Q: What is the target?

A: It is a DUF1127 domain-containing protein from Sulfitobacter marinus, possibly just one domain of it. The site is mostly helical and mixes acidic side chains with hydrophobic ones.

Q: The target sequence is MAYLNATTAPSLADRFNAVMSMIATRRKQARVYRATFNELSSLSNRELADLGMSRSQIRSIALETGRNAA

The starting binder, an antibody Fv, is VH: QVQLVQSGGGVVQPRRSLRLSCAASGFDFEFYVMHWVRQAPGKGLEWVAVISVDGDQTYYADSVKGRFTVSRDNSKNTLYLQMNSLRAEDTSVYYCARGVLNIIGGRLTGLSLDTWGQGTLVTVSS VL: QPVLTQPPSASGSPGQRVTISCSGSSSNIAGSYINWYQQLPGTAPKLLIYSNNQRPSGVPDRFSGSKSGTSASLAISGLQSEDEAVYYCAATDKKRAAVVVFGGGTKLTVL

The two are predicted to dock like this:
Amino acid sequence: MAYLNATTAPSLADRFNAVMSMIATRRKQARVYRATFNELSSLSNRELADLGMSRSQIRSIALETGRNAA
Amino acid sequence: QVQLVQSGGGVVQPRRSLRLSCAASGFDFEFYVMHWVRQAPGKGLEWVAVISVDGDQTYYADSVKGRFTVSRDNSKNTLYLQMNSLRAEDTSVYYCARGVLNIIGGRLTGLSLDTWGQGTLVTVSS
Amino acid sequence: QPVLTQPPSASGSPGQRVTISCSGSSSNIAGSYINWYQQLPGTAPKLLIYSNNQRPSGVPDRFSGSKSGTSASLAISGLQSEDEAVYYCAATDKKRAAVVVFGGGTKLTVL
Repeated sequence: MAYLNATTAPSLADRFNAVMSMIATRRKQARVYRATFNELSSLSNRELADLGMSRSQIRSIALETGRNAA
Repeated sequence: QVQLVQSGGGVVQPRRSLRLSCAASGFDFEFYVMHWVRQAPGKGLEWVAVISVDGDQTYYADSVKGRFTVSRDNSKNTLYLQMNSLRAEDTSVYYCARGVLNIIGGRLTGLSLDTWGQGTLVTVSS
Repeated sequence: QPVLTQPPSASGSPGQRVTISCSGSSSNIAGSYINWYQQLPGTAPKLLIYSNNQRPSGVPDRFSGSKSGTSASLAISGLQSEDEAVYYCAATDKKRAAVVVFGGGTKLTVL
């Protein structure tokens, strides 16, 4: 009787589901990025300051916000 | 994992000082507005302070203005609260929290505190 | 300064629906979006509802929020014993959007 434990590779269904989940995640991240960028860009400099932000930071904040929308 | 880990609490006499720390991980700290919120024993939540993403703008509750200073070191992913001239009424659990923008349907709908530290007890007693 | 008013307590039996109200004291609060935080005994608060009626990932759909005029409500259906907590409404200040105002909290008891 063999006692070696084989690591079971993911099934084809498991691999397909992982790819589909990754695509859905990236689509959500892109939507969140675009929405954040567009909304912050529409604010005045005063409105951005009231949020604790500056106009020079909008792209970086939107990228970070999109990345964390997993 | 998005996480905030706090330190620096303790028992202190009135008119003394303490510095609280809040270490961030799992996100790019420098792009988030950060908050301090406190809770006196048996009482509700009281907002204390907020600091801008680059640390150049700060706002305080009237109860702590002139005594507390919020700061951040973005290179160390750490938020601080310097508490000077402590009073008995400052006795509280202090929480740090991450501020996030809420955007629904492409419109800004406000801010929320989506991630909180575990809390640090500060006891000010004679 | 805006004030958010909550009843100090609420109660319900398991399986029932409870609502917790939150009302503003000024027109500036009436135009604000309301967040709700849950604080279980001995723990840090947790974001439960944001922007009046949105649930973060991981919050069960038996928690729901609504807002009408100057009043907001948190509803909990299918009440469970682990829902026993203090619930806070909160808003951002309209003049300084990074500033947060909390309600006084409602202690929910599950009977």

How do they meet?

A: All structures and binding outcomes here are computed, and none comes from an experiment. Numbering runs sequentially along each chain. CDR-H1 lies against target Ser60, Ile61 and Glu64, and CDR-H2 meets the loop at target Gly52 and Met53. CDR-H3 reaches target Glu39 and Leu40, while CDR-L3 sits by target Asp50 and Leu51.

Q: True or false: VH D28N would cost the binder some of its binding.

A: False; it is predicted to gain binding. VH Asp28 puts a negative charge beside target Glu64. Asn keeps the packing and backbone hydrogen bond, removes that likely repulsion and adds another hydrogen bond to Glu64. This design becomes the baseline, on which the next replacement is made.

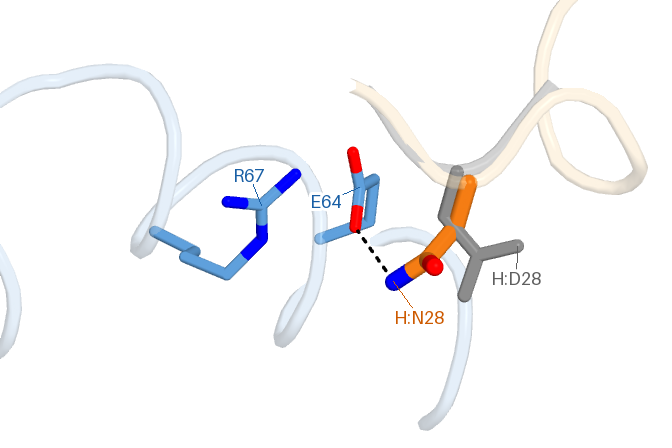
VH D28N beside target Glu64 and Arg67, with the old side chain gray, the new one orange and target residues blue. Throughout, dashed lines are the polar contacts of just the one model drawn; a bond that most other predictions lack is treated as absent in the text.

Q: Should VH F27Y, S52T, V53P and Q57V, taken together, be avoided?

A: Yes, predicted binding drops sharply, and no reliable complex emerges. In the baseline, VH Ser52 rests on target Gly52, and VH Val53 makes a backbone hydrogen bond to that glycine. Proline has no backbone NH to donate, which makes it a suspect, though the four replacements cannot be separated.

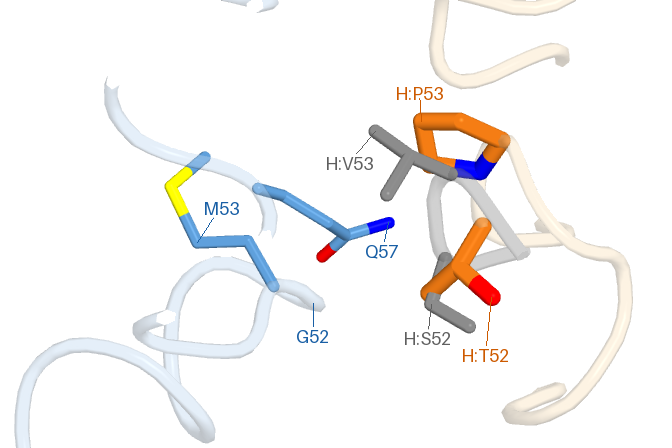
VH V53P and S52T with target Gly52, Met53 and Gln57.

Q: Could VH R107H weaken the interaction?

A: Unlikely; it is expected to stay similar. VH Arg107 in CDR-H3 forms a salt bridge with target Glu39, which His only grazes, while VH Ile103 gains contact with target Ala35. The bridge appears dispensable, or its loss is offset. The baseline keeps Arg.

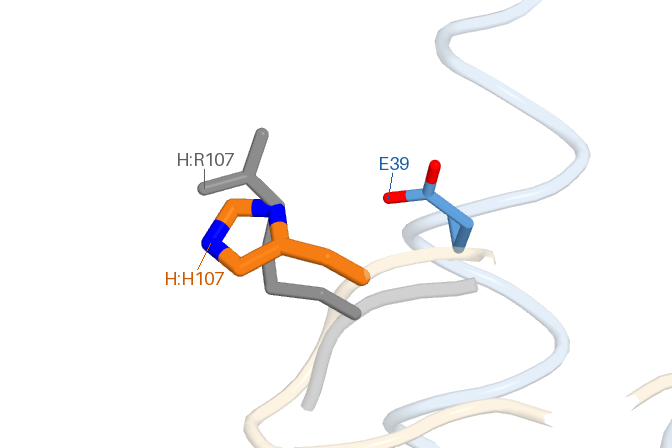
VH R107H next to target Glu39.

Q: True or false: VH S52Q would cost some binding.

A: True, the predicted loss is large, and this round is set aside. The small VH Ser52 lies directly against target Gly52, and with Gln the binder has no dependable placement. There is probably too little room against the target loop for a longer side chain.

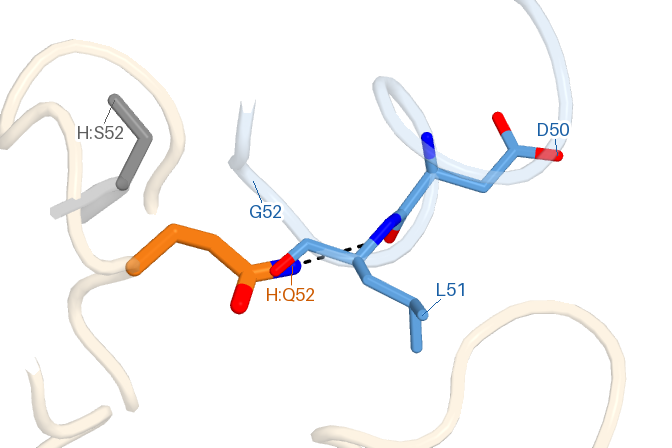
VH S52Q with target Asp50, Leu51 and Gly52.

Q: Should the pair VH I103H and VL R96Y be avoided?

A: Yes, modelled binding falls steeply. VH Ile103 packs against target Thr36 and Glu39; His hydrogen-bonds to Thr36 but loses the Glu39 packing. VL Tyr96 removes a like-charge approach to target Arg46, but gives up the salt bridge to target Asp50. VL Ala97 also loses its backbone bond to Asp50. Either replacement could be responsible, and neither is kept.

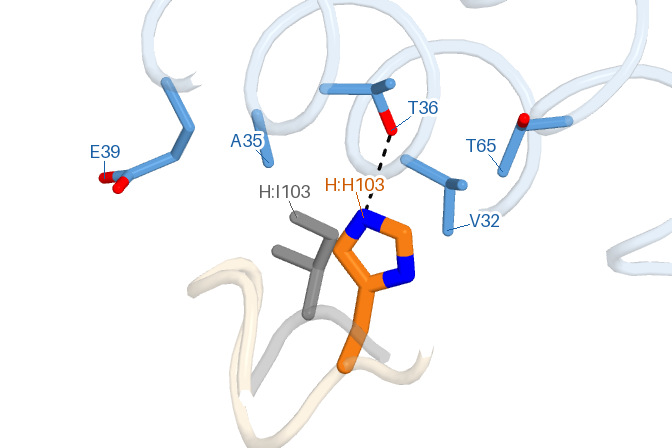
VH I103H among target Val32, Ala35, Thr36, Glu39 and Thr65.

Q: Could VL K94G with VL A97S weaken the interaction?

A: Unlikely; the pair should strengthen it, by prediction, and becomes the baseline. Position 94 makes no lasting target contact either way, and VL Ser97 lacks Ala's backbone bond to target Asp50. VL Arg96 trades its Asp50 salt bridge for packing on target Leu43, VH Tyr59 gains a hydrogen bond to the backbone of target Ala49, and VH Ile103 leaves target Glu39. CDR-L3 may settle more favorably, but neither replacement can take sole credit.

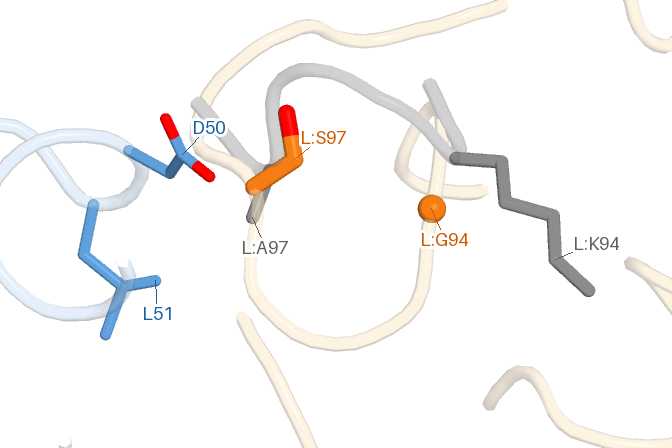
VL A97S and K94G with target Asp50 and Leu51.

Q: True or false: VH F31T with VH Q57E would cost some binding.

A: True, binding is predicted to weaken, so the baseline stands. VH Thr31 still meets target Ser60, Ile61 and Glu64, but offers less hydrophobic surface than Phe. VH Glu57 slips away from target Ala49 and brings negative charge toward an acidic stretch. Despite new contacts elsewhere, VH Asp54 loses its hydrogen bond to target Gln57. Both replacements may contribute.

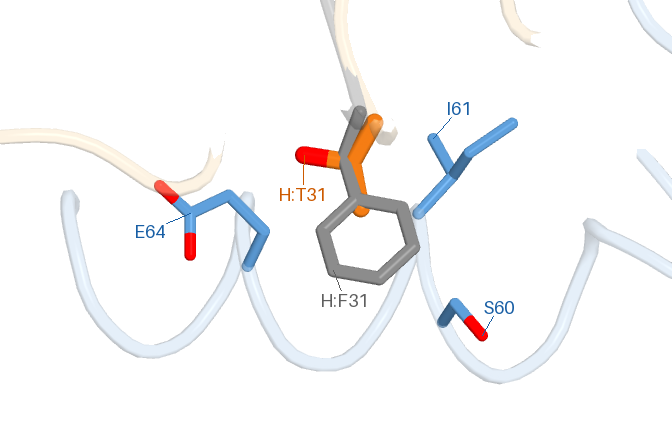
VH F31T against target Ser60, Ile61 and Glu64.

Q: Should VH F31R with VH L101F be avoided?

A: Yes, the computed drop is large. VH Arg31 hydrogen-bonds to target Ser60 but loses Phe's contact with target Ile61. In CDR-H3, VH Leu101 packs on target Leu40 and Met53, whereas Phe meets Leu51 and Met53. Neighboring residues gain packing, but losing Ile61 and Leu40 plausibly matters more. Neither replacement stays.

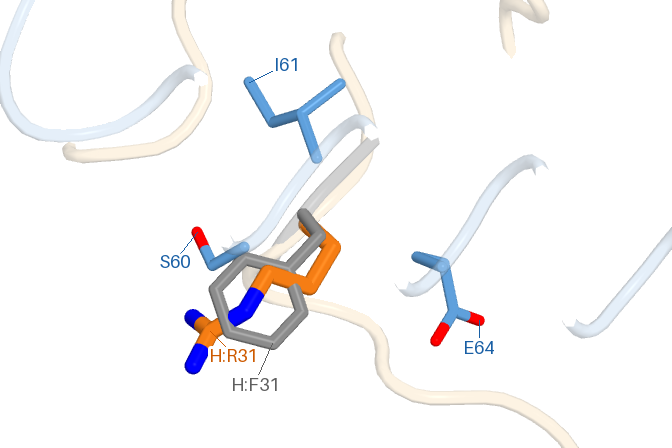
VH F31R with target Ser60, Ile61 and Glu64.

Q: Could VH Y32S with VL R96G weaken the interaction?

A: Yes, the predictions say it likely does. VH Tyr32 both packs against and hydrogen-bonds to target Glu64, which Ser scarcely reaches. VL Gly96 has no side chain to cover target Leu43. New hydrogen bonds from VH Asn28 to Glu64 and from VH Arg98 to target Asn68 apparently do not compensate, and the baseline is unchanged.

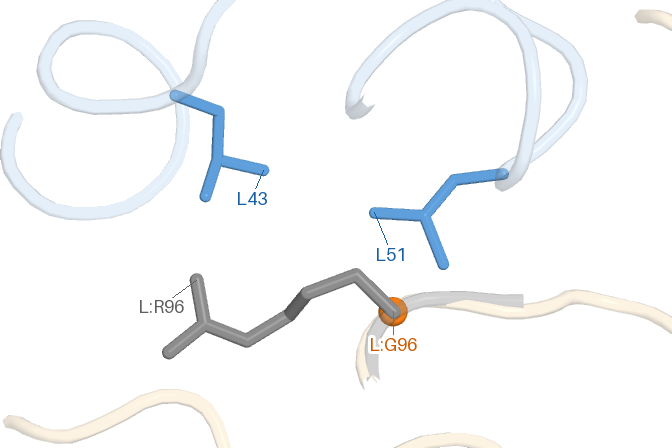
VL R96G near target Leu43 and Leu51.

Q: True or false: VH Q57R would cost some binding.

A: False; predicted binding is retained at about the same level. Gln and Arg both lie against target Ala49, so either long side chain seems to serve. A salt bridge appears between VH Arg107 and target Glu39 without evident benefit. The baseline keeps Gln in this round.

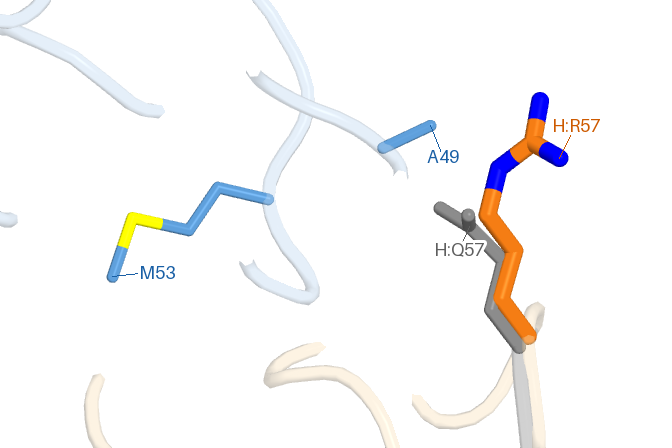
VH Q57R with target Ala49 and Met53.

Q: Should VH V53Q with VH G106M be avoided?

A: Yes, predicted binding drops heavily, with no trustworthy pose, and both are discarded. VH Val53 bonds to the backbone of target Gly52 and packs on target Gln57 and Ile61, a spot that may not suit a longer, polar Gln. VH Gly106 only brushes target Ala35 and Glu39, although Met there could alter the shape of CDR-H3.

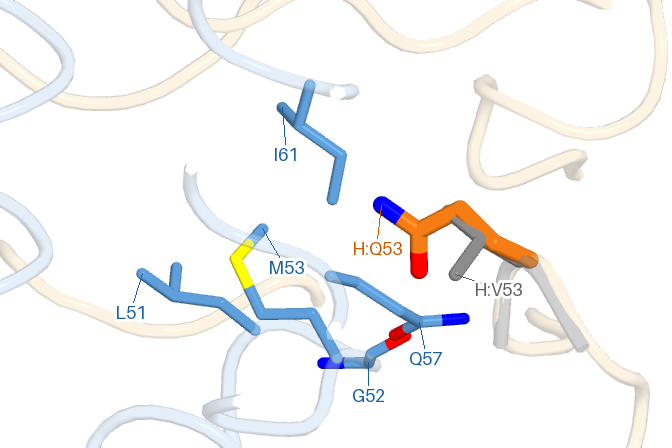
VH V53Q with target Leu51, Gly52, Met53, Gln57 and Ile61.

Q: Could VH V33G with VH L108W weaken the interaction?

A: Yes, the predicted weakening is severe, and the binder's position becomes uncertain. Gly removes the side chain that VH Val33 lays against target Gly52. VH Leu108 packs on target Glu39 and bonds to it through its backbone, and the much larger Trp may crowd that contact. Either could be the cause, and the baseline stands.

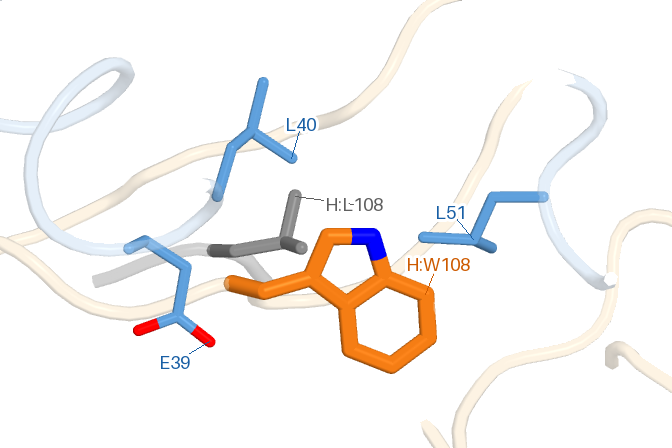
VH L108W with target Glu39, Leu40 and Leu51.

Q: True or false: VH Y32N, V53S and G106K, together with VL S97N, would cost some binding.

A: True, a great deal is predicted to be lost. VH Asn32 gives up Tyr's hold on target Glu64. VH Ser53 keeps the backbone bond to target Gly52 and hydrogen-bonds to target Gln57, but loses Val's packing on Gln57 and Ile61. VH Lys106 and VL Asn97 remain peripheral. The hydrogen bonds from VH Asp54 and Tyr59 also vanish, as does the packing of VL Arg96. The damage looks distributed, and nothing carries forward.

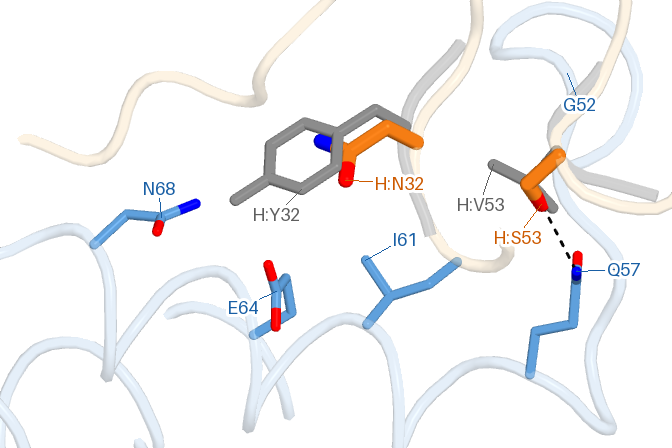
VH V53S and Y32N with target Gly52, Gln57, Ile61, Glu64 and Asn68.

Q: Should VH Q57R and G106R, together with VL S32V and Q54N, be avoided?

A: No, they boost predicted binding, and all four enter the baseline. The contacts do not explain why. VH Arg57 packs on target Ala49 as Gln does, VH Arg106 only skims target Ala35 and Glu39, and neither VL position engages the target steadily. Added positive charge may suit this acidic site, but Q57R alone is neutral, so the gain probably involves at least one of the others.

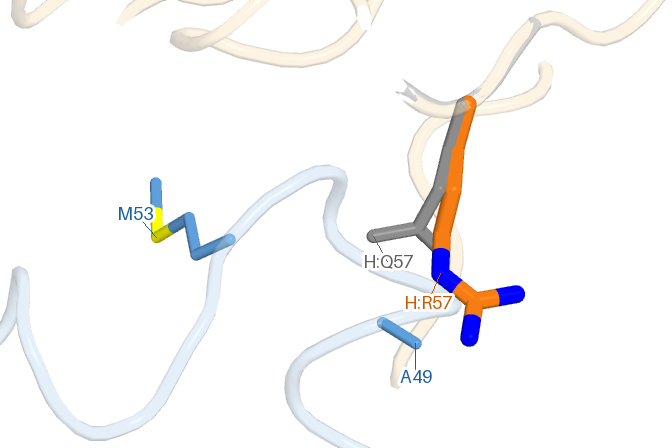
VH Q57R beside target Ala49 and Met53.

Q: Could VH N28D, Y32F, S52I and L108M together weaken the interaction?

A: Yes, greatly according to the prediction, which finds no convincing complex. VH Asp28 restores the negative charge by target Glu64, and VH Phe32 lacks the hydroxyl with which Tyr can bond to target Glu64 and Asn68. VH Ile52 adds bulk against target Gly52, while VH Met108 reshapes a residue that rests on target Glu39. The blame cannot be divided, and the baseline holds.

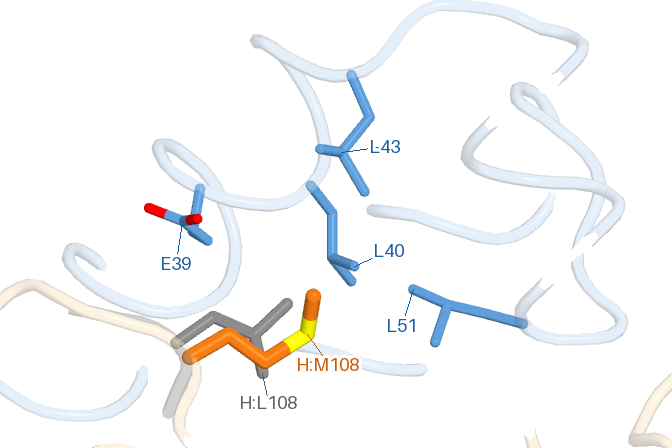
VH L108M with target Glu39, Leu40, Leu43 and Leu51.

Q: True or false: VH F31L, L101I and R107I, together with VL A98Y, would cost some binding.

A: True, modelled binding declines, so none is kept. VH Leu31 and Ile101 retain their predecessors' partners, VH position 107 stays marginal, and VL Tyr98 adds packing on target Asp50. However, VH Val53 loses target Ile61, VH Tyr59 loses target Ala49, and VL Arg96 loses target Leu43. The altered shapes may disturb the fit of their neighbors.

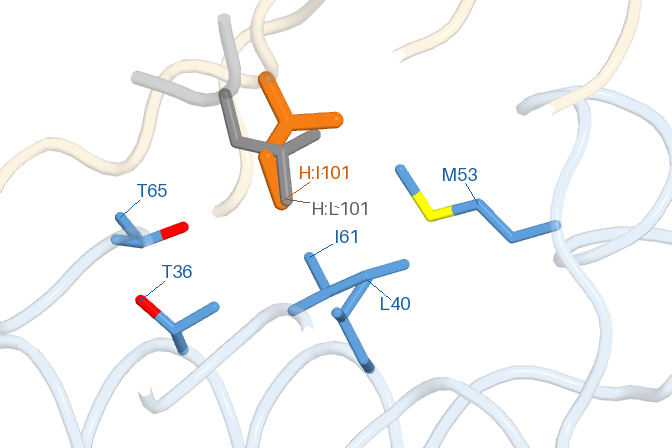
VH L101I with target Thr36, Leu40, Met53, Ile61 and Thr65.

Q: Should VH L108V be avoided?

A: Yes, predicted binding drops. Val still packs on target Glu39, but the backbone hydrogen bond to it disappears. A shorter side chain that branches next to the backbone probably positions this part of CDR-H3 less well. The baseline keeps Leu.

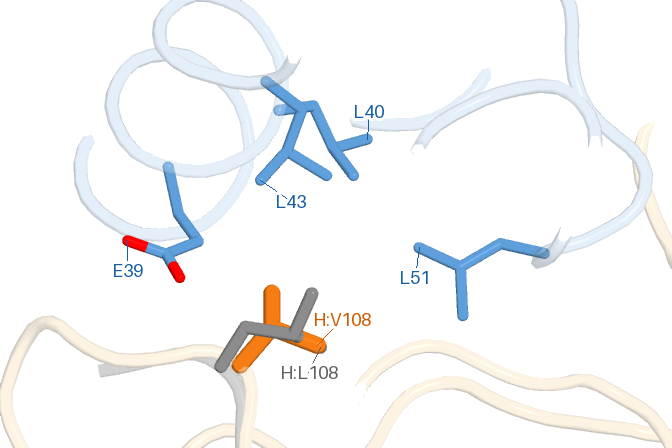
VH L108V with target Glu39, Leu40, Leu43 and Leu51.

Q: Could VH N28Q weaken the interaction?

A: Unlikely; it should stay similar in the predictions, and Asn remains. Gln packs on target Glu64 without Asn's hydrogen bond, and VH Arg98 takes over from VH Tyr32 in bonding to target Asn68. Since both amides work, avoiding negative charge here probably matters more than that particular bond.

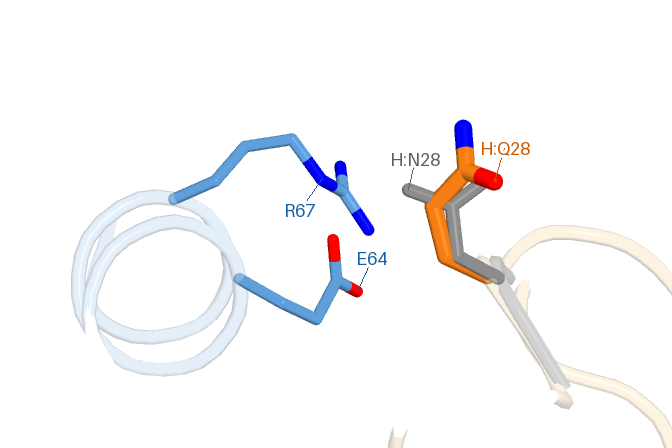
VH N28Q beside target Glu64 and Arg67.

Q: Which design is best overall?

A: The one carrying VH D28N, Q57R and G106R with VL S32V, Q54N, K94G and A97S. It is predicted to bind far better than the start, with a confidently modelled interface.

Its sequence is VH: QVQLVQSGGGVVQPRRSLRLSCAASGFNFEFYVMHWVRQAPGKGLEWVAVISVDGDRTYYADSVKGRFTVSRDNSKNTLYLQMNSLRAEDTSVYYCARGVLNIIGRRLTGLSLDTWGQGTLVTVSS VL: QPVLTQPPSASGSPGQRVTISCSGSSSNIAGVYINWYQQLPGTAPKLLIYSNNNRPSGVPDRFSGSKSGTSASLAISGLQSEDEAVYYCAATDGKRSAVVVFGGGTKLTVL

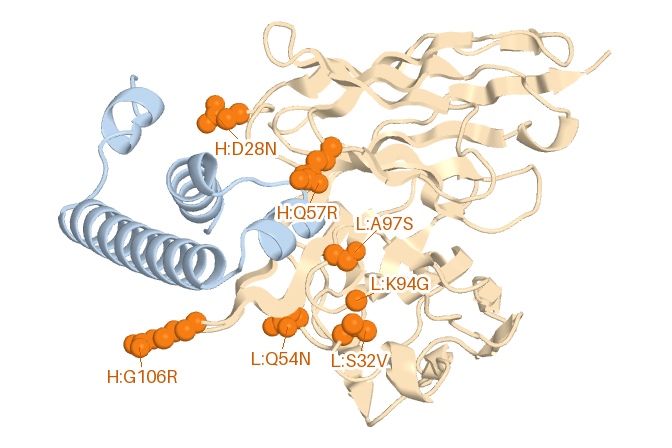
The whole final complex, with the target pale blue, the binder pale orange and side chains that differ from the start as orange spheres.

Q: What does this target want from a binder?

A: Around target Glu64, the predictions favor a neutral amide at VH 28, Tyr at VH 32 and Phe at VH 31, which also covers Ile61. At the target's Gly52 loop they favor a small Ser at VH 52, with compact valines at VH 33 and 53 and the latter's backbone bond intact. VH Asp54 and Tyr59 add hydrogen bonds, and VH 57 accepts Gln or Arg.

In CDR-H3 they favor aliphatic side chains: VH Leu101 on target Leu40 and Met53, VH Ile103 on target Thr36, and VH Leu108 with its backbone bond to target Glu39. In CDR-L3, VL Arg96 covers target Leu43 and pairs with Glu39, while VL Ala98 bonds to the backbone of target Asp50.

Single replacements argue most directly against Asp at VH 28, Gln at VH 52 and Val at VH 108. Less certainly, because the evidence comes from combinations, the predictions disfavor trading hydrophobic packing at VH 31, 53 or 103 for a polar side chain, even one that adds a hydrogen bond.